Student: The target is the molybdopterin synthase sulfur carrier subunit from a Phycisphaerae bacterium.

Target sequence: MAEDKLSCKVLFFAAAAEAVGEREQTITVGIGSTVADVFDHFASMHTALTSLQQTCAFAIDEKLVHIDTEVTDGCTMAVLPPVSGG

Starting minibinder: SEEEREAERVRQEVLRELSGDNLRRLKEEYKGEGSFREFLEERARRLLRERGREEAFESQLAAIEYFAEAFQ

A model of the two together, with the target as the first chain:
């Protein structure tokens, strides 16, 4: 049986795109999942993302959000690290 | 360090000025001269310059790319 799930499109910019190897992915997560949960999923697969979390800004549908913000079905989440090659 | 925290605070402050309701206002302010991306770039440079941090302009480029694409 399918769990209660939602679909979120994730856009990766700059160093985040390099860490993941893609600029866009879709993820299915449980209802109540947050930006942090979605980010942690990708960081578990791409350890270079882990070091970026503290410097990234995050947006849902063009609005900057906190990492504890819940994602919504059909939203677009953007991962926006600083561009400098730090 | 306190300098690193201040630089991060300024970076986030400028990003907020380009997002959400402020982005909507910028879209209304833009009169079609040049591209909207260029308009956002100039605004980000100005905001950073006002805070003495124009050298941090590159830290805004990912967000500018994202916001400019959403305008189209």
């Amino acid at each position: 049986m399918a769990e209660d799930k939602l679909s979120c499109k994730v856009l990766f910019f700059a160093a985040a795109a390099e860490a993941v190897g893609e600029r866009e992915q879709t993820i299915t997560v449980g209802i109540g999942s947050t930006v942090a949960d979605v980010f942690d999923h990708f960081a578990s697969m791409h350890t270079a993302l882990t070091s970026l979390q503290q410097t990234c800004a995050f947006a849902i549908d063009e609005k900057l959000v906190h990492i504890d913000t819940e994602v919504t079905d059909g939203c677009t989440m953007a991962v926006l690290p600083p561009v400098s090659g730090g | 360090s306190e300098e690193e925290r201040e630089a991060e605070r300024v970076r986030q402050e400028v990003l907020r000025e380009l997002s959400g309701d402020n982005l909507r206002r910028l879209k209304e302010e833009y009169k079609g001269e040049g591209s909207f991306r260029e308009f956002l770039e100039e605004r980000a440079r100005r905001l950073l310059r006002e805070r003495g941090r124009e050298e941090a302009f590159e830290s805004q480029l990912a967000a500018i790319e994202y916001f400019a694409e959403a305008f189209q």

All structures and binding effects here are predictions, not measurements. Is the Ala62Arg variant a stronger binder than the starting design?

Tutor: No, it is predicted to be far weaker. Ala62, in the binder's fourth helix, rests against target Phe13. With arginine there is no reliable pose, perhaps because a long, charged side chain fits poorly beside that ring.

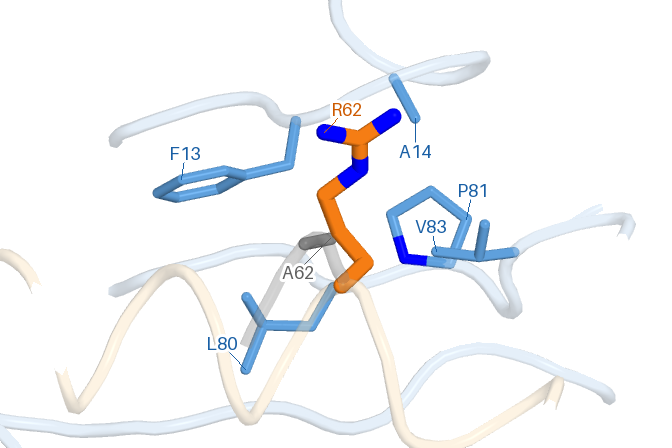
Ala62Arg near target Phe13 and Leu80, with the old side chain gray, the new orange and target residues blue. Each close-up shows one of several predicted models, with close polar atoms joined by dashes; the text counts only contacts that most of the models share.

Student: Is binding preserved with Arg11Tyr and Ala62Arg together?

Tutor: No, predicted binding is greatly reduced, with no dependable pose. Arg11, in the binder's first helix, hydrogen-bonds to target Thr55's backbone and lies against target Pro82. Ala62Arg is already damaging alone, so tyrosine's effect is unclear.

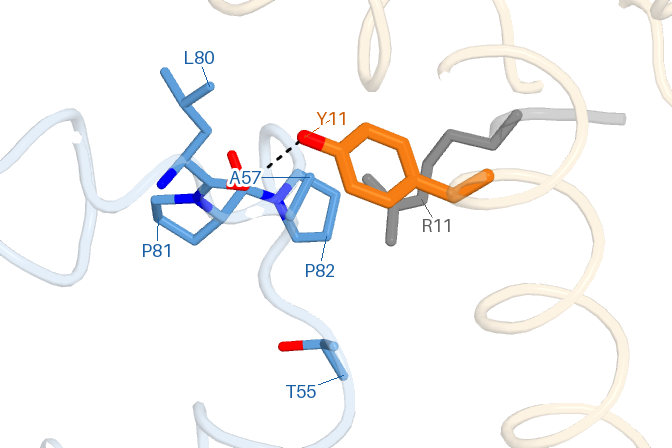
Arg11Tyr near target Thr55 and Pro82.

Student: What does Leu15Arg do to predicted binding?

Tutor: Decline. The first-helix leucine only grazes target Ala57 and Leu64, yet arginine leaves the binder's placement uncertain. Those nonpolar neighbours may tolerate a charge poorly.

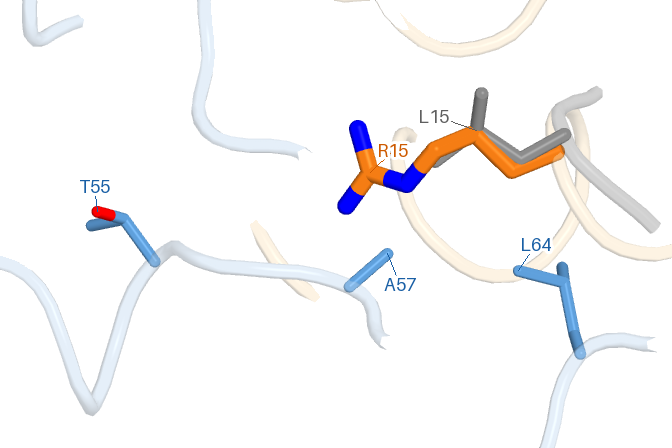
Leu15Arg near target Ala57 and Leu64.

Student: Stronger or weaker for Arg11Asp?

Tutor: Weaker in the prediction, with no clear pose. Short, negative aspartate cannot donate arginine's hydrogen bond to target Thr55's backbone, which may explain the loss.

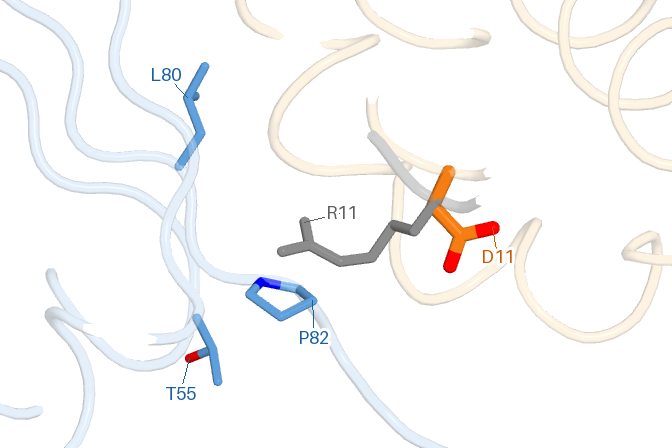
Arg11Asp near target Thr55, Leu80 and Pro82.

Student: Does Arg11Phe with Tyr66Lys make a stronger binder?

Tutor: No, it is computed to be far weaker and cannot be placed reliably. Binder Tyr66, in the fourth helix, nestles among target Leu11, Phe13, Ala59, Glu62, Ala78 and Leu80, hydrogen-bonding to that glutamate's backbone. Lysine probably suits this largely nonpolar patch badly, but Arg11Phe also removes a hydrogen-bonding side chain.

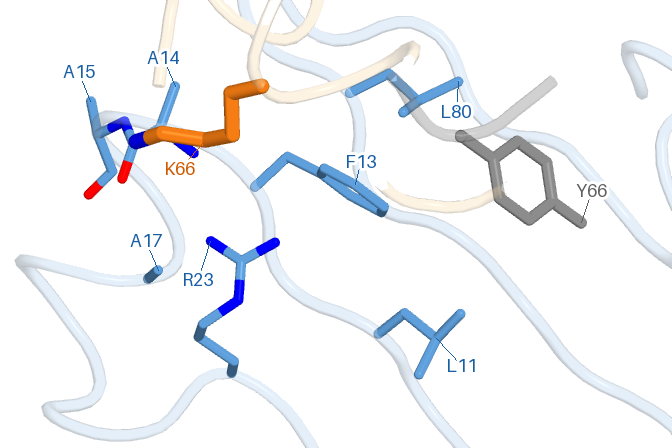
Tyr66Lys, laid onto the earlier pose, near target Leu11, Phe13 and Leu80.

Student: Is binding preserved with Tyr66Met alone?

Tutor: No, it is predicted to fall sharply, with no settled pose. Being hydrophobic seems insufficient here: methionine lacks both tyrosine's flat ring and its hydroxyl.

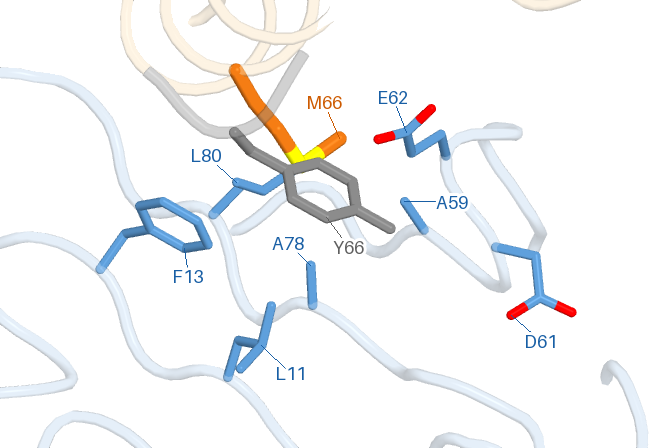
Tyr66Met near target Phe13, Glu62 and Leu80.

Student: How would you sum up Leu15Ala, Tyr66Gln and Phe67Leu together?

Tutor: A large predicted decline, without a trustworthy pose. Losing binder Tyr66 may be enough, but the variant also shortens binder Leu15 and removes the Phe67 ring that lies against target Glu62.

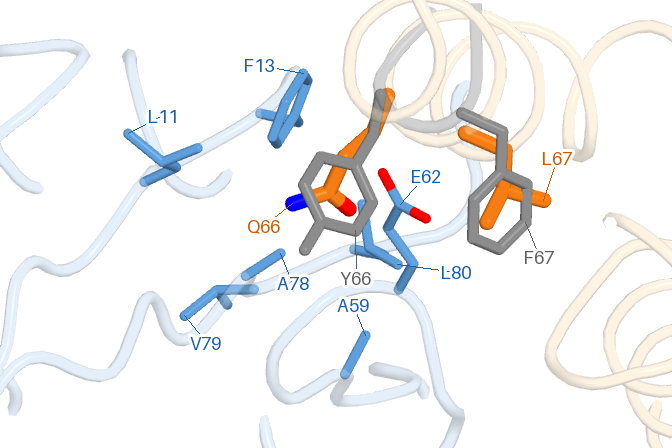
Tyr66Gln and Phe67Leu, laid onto the earlier pose, near target Phe13, Glu62 and Leu80.

Student: Stronger or weaker for Leu15Phe, Glu58Lys and Ala62Trp?

Tutor: Far weaker as modelled, with placement unresolved. Tryptophan may crowd target Phe13. That cannot be separated from enlarging binder Leu15 or reversing the charge of binder Glu58, which skims target Val83.

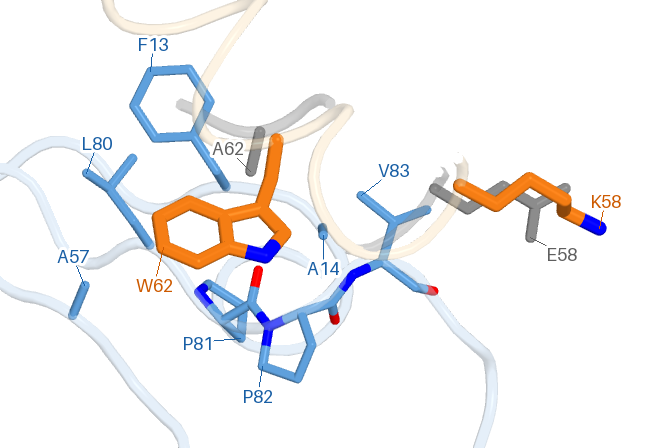
Ala62Trp and Glu58Lys, laid onto the earlier pose, near target Phe13 and Val83.

Student: Is the variant with Glu8Gln and Lys31Arg a stronger binder?

Tutor: Yes, predicted stronger, and it replaces the start as the working design. Glu8, in the binder's first helix, brushes target Thr55; glutamine also brushes target Gln54. Binder loop position 31 makes no lasting contact either way, and binder Arg16 loses its packing against target Leu64. Removing the negative charge may help, but these contacts do not explain the gain.

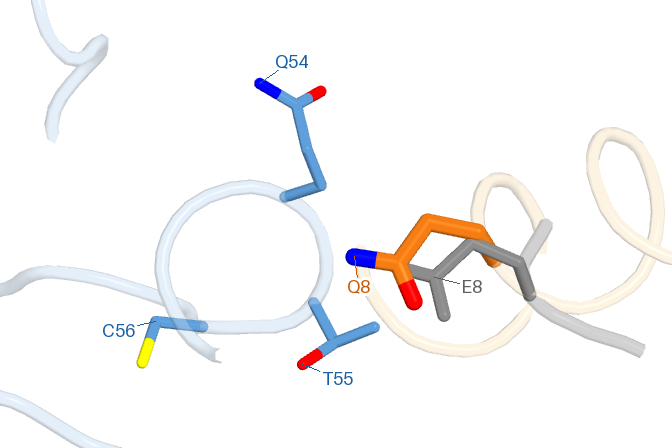
Glu8Gln near target Gln54, Thr55 and Cys56.

Student: Is binding preserved with Leu23Thr, Leu61Tyr and Ala70Val?

Tutor: No, expected binding drops steeply, and no convincing pose emerges. In the working design, binder Ala70 sits against target Glu62, binder Leu23 grazes that same residue, and binder Leu61 meets target Val83. Extra bulk at 61 or 70 could disturb the fit, though neither is tested alone.

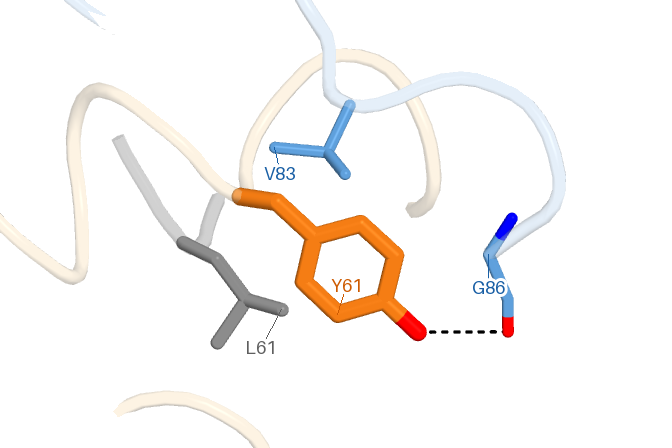
Leu61Tyr near target Val83 and Gly86.

Student: What is the predicted consequence of Glu65Tyr?

Tutor: Decline. This fourth-helix glutamate lies against target Phe13 and forms a salt bridge with target Arg23. Neutral tyrosine keeps neither contact, a likely reason for the loss, and binder Leu61's packing against target Val83 also goes.

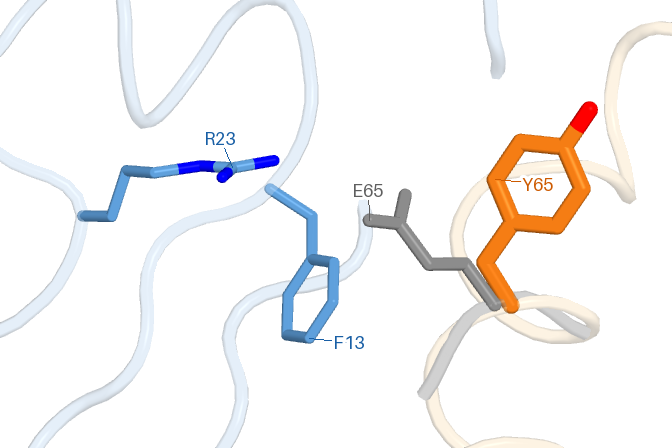
Glu65Tyr near target Phe13 and Arg23.

Student: Stronger or weaker for Ala56Gln?

Tutor: Neither; predicted binding is about equal. This fourth-helix position has no steady contact with either side chain. Binder Arg11 gains a hydrogen bond to target Pro81's backbone, but the substitution is not kept.

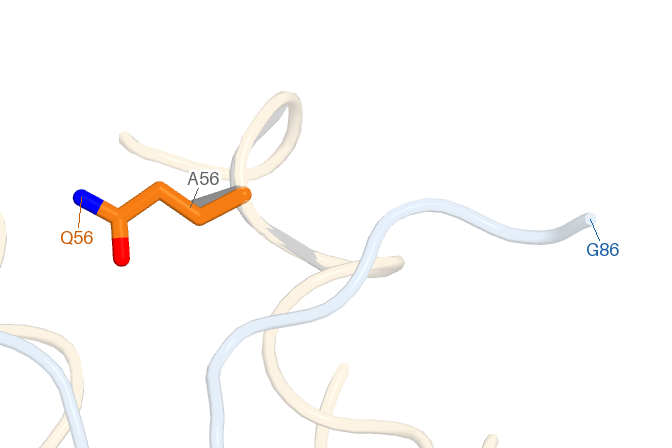
Ala56Gln near target Gly86.

Student: Do Ala62Ile and Ala63Val make a stronger binder?

Tutor: No, a far weaker one by prediction, with no reliable pose. In the working design, binder Ala62 rests against target Leu80 and binder Ala63 grazes it. Branched side chains may be too bulky where the fourth helix comes this close, though either substitution could be responsible.

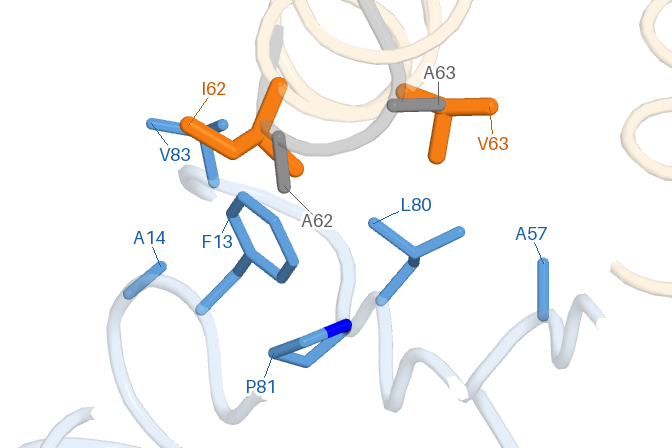
Ala62Ile and Ala63Val near target Phe13 and Leu80.

Student: Is binding preserved with Gln12Leu, Ala63Ser and Phe71Met?

Tutor: Preserved and improved in the prediction, and all three join the working design. Binder Gln12, in the first helix, only skims target Cys56, Ala57 and Leu64, whereas leucine settles against Ala57, plausibly a better nonpolar match. Binder position 63 still grazes target Leu80, and 71 has no stable contact.

Elsewhere, binder Gln8 now presses against target Thr55 and hydrogen-bonds to its backbone, binder Arg11 bonds to target Pro81's backbone, and binder Leu61 loses its packing against target Val83. No single substitution can take the credit.

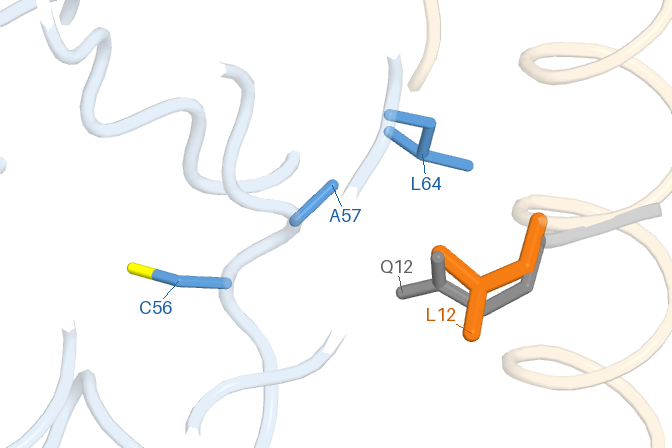
Gln12Leu near target Cys56, Ala57 and Leu64.

Student: How would you sum up Ala62Lys, Tyr66Ser and Ala70Gly?

Tutor: A large predicted decline, and the binder adopts a different pose. Binder position 62 leaves target Phe13 and merely brushes target Lys63. Serine keeps none of binder Tyr66's contacts, and glycine at 70 loses the packing against target Glu62. Emptying the patch that tyrosine fills probably contributes, though the three effects cannot be separated.

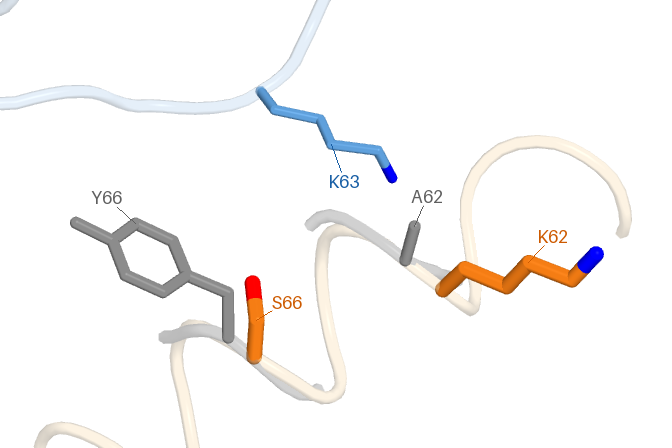
Tyr66Ser and Ala62Lys, with the old binder laid onto the new pose and target Lys63 drawn.

Student: Stronger or weaker for Gln60Asn?

Tutor: Stronger as modelled, and it is carried into the working design. Neither side chain at this fourth-helix position makes a lasting target contact, so the effect is presumably indirect. Binder Gln8 shifts a hydrogen bond from target Thr55's backbone to Gln54's. Binder Ser19, in a loop, gains packing against target Lys63 and a hydrogen bond to target Leu64's backbone. Meanwhile, binder Leu23 and Ser59 lose their packing against target Glu62 and Pro82, respectively. Why a shorter amide brings this about is unclear.

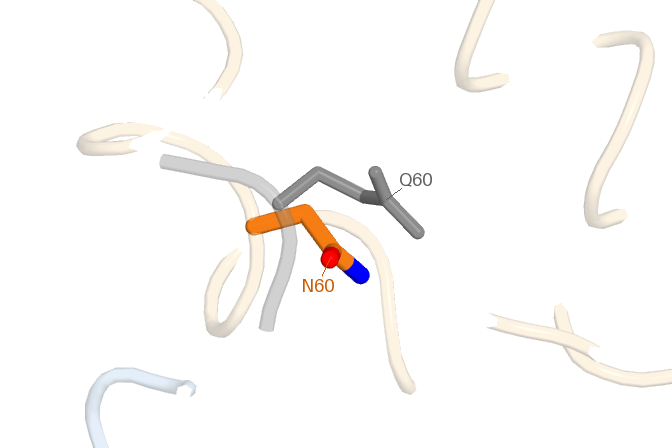
Gln60Asn, with no target residue close enough to be drawn.

Student: Is the variant with Ser59Trp and Phe67Leu a stronger binder?

Tutor: No, it is predicted to be far weaker. Tryptophan keeps binder position 59's backbone hydrogen bond with target Val83 and adds packing against target Pro82. However, binder Phe67 lies against target Glu62 and Leu80, while leucine only skims the glutamate. Binder Ser19 gains packing against target Leu64, but hydrogen bonds are lost from binder Gln8 to the backbone of target Gln54 and Cys56, and from binder Arg11 to that of target Leu80. Either the added bulk or the missing ring could unsettle the fit.

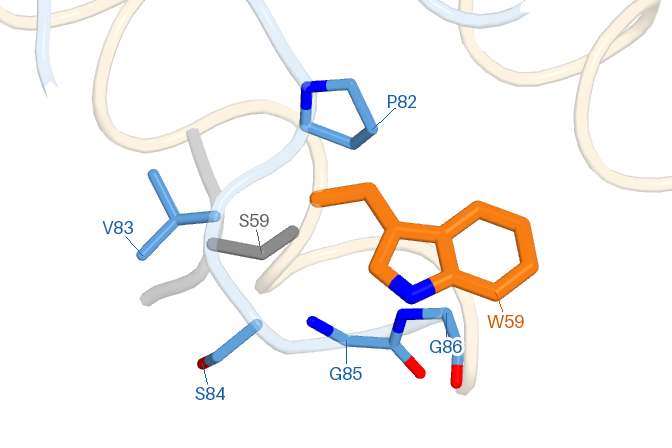
Ser59Trp near target Pro82 and Val83.

Student: Is binding preserved with Gln8Arg and Ser63Lys?

Tutor: No, computed binding is greatly reduced, and the placement is uncertain. Binder Gln8 rests against target Thr55 and hydrogen-bonds to the backbone on either side, while binder Ser63 grazes target Leu80 and Pro81. A long, positive side chain may fit poorly at either site.

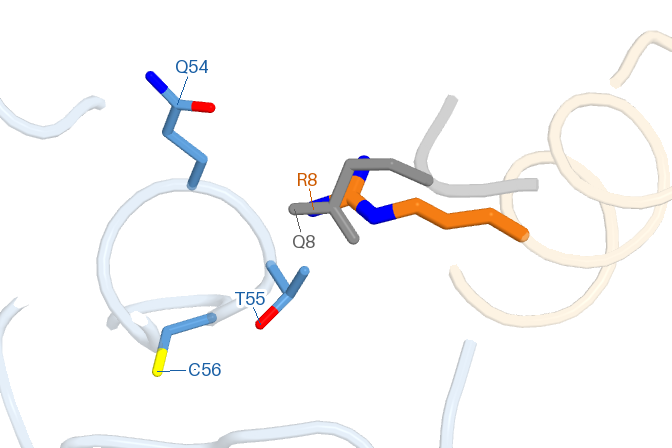
Gln8Arg near target Gln54, Thr55 and Cys56.

Student: Which design is best overall?

Tutor: The one carrying Glu8Gln, Gln12Leu, Lys31Arg, Gln60Asn, Ala63Ser and Phe71Met. It is predicted to bind far better than the start, and its interface is modelled with confidence.

Final sequence: SEEEREAQRVRLEVLRELSGDNLRRLKEEYRGEGSFREFLEERARRLLRERGREEAFESNLASIEYFAEAMQ

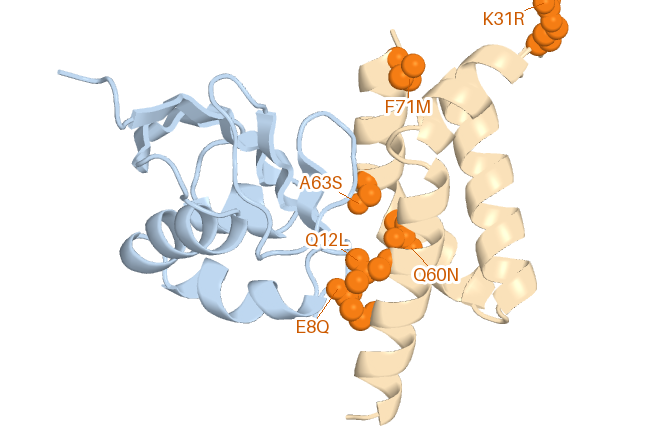
The final complex, with the target pale blue, the binder pale orange and side chains that differ from the start as orange spheres.

Student: What does this target want from a binder?

Tutor: The predictions favor tyrosine at binder position 66, filling the nonpolar patch around target Phe13, Ala59, Ala78 and Leu80 while hydrogen-bonding to target Glu62's backbone. Around it, they favor small binder residues at 62 and probably 63 and 70, glutamate at 65 and, less certainly, phenylalanine at 67.

In the binder's first helix, they favor Gln8 and Arg11 as hydrogen-bond donors to the target's backbone, and leucines at 12 and 15 against the nonpolar surface of target Ala57 and Leu64. Binder Ser19, Gly20 and Ser59 add further hydrogen bonds to the target's backbone.

They disfavor replacing binder Tyr66, adding bulk at binder positions 62 or 63, or placing aspartate at 11, arginine at 15 or tyrosine at 65. Positions without direct contact also deserve attention, since Gln60Asn alone improves predicted binding.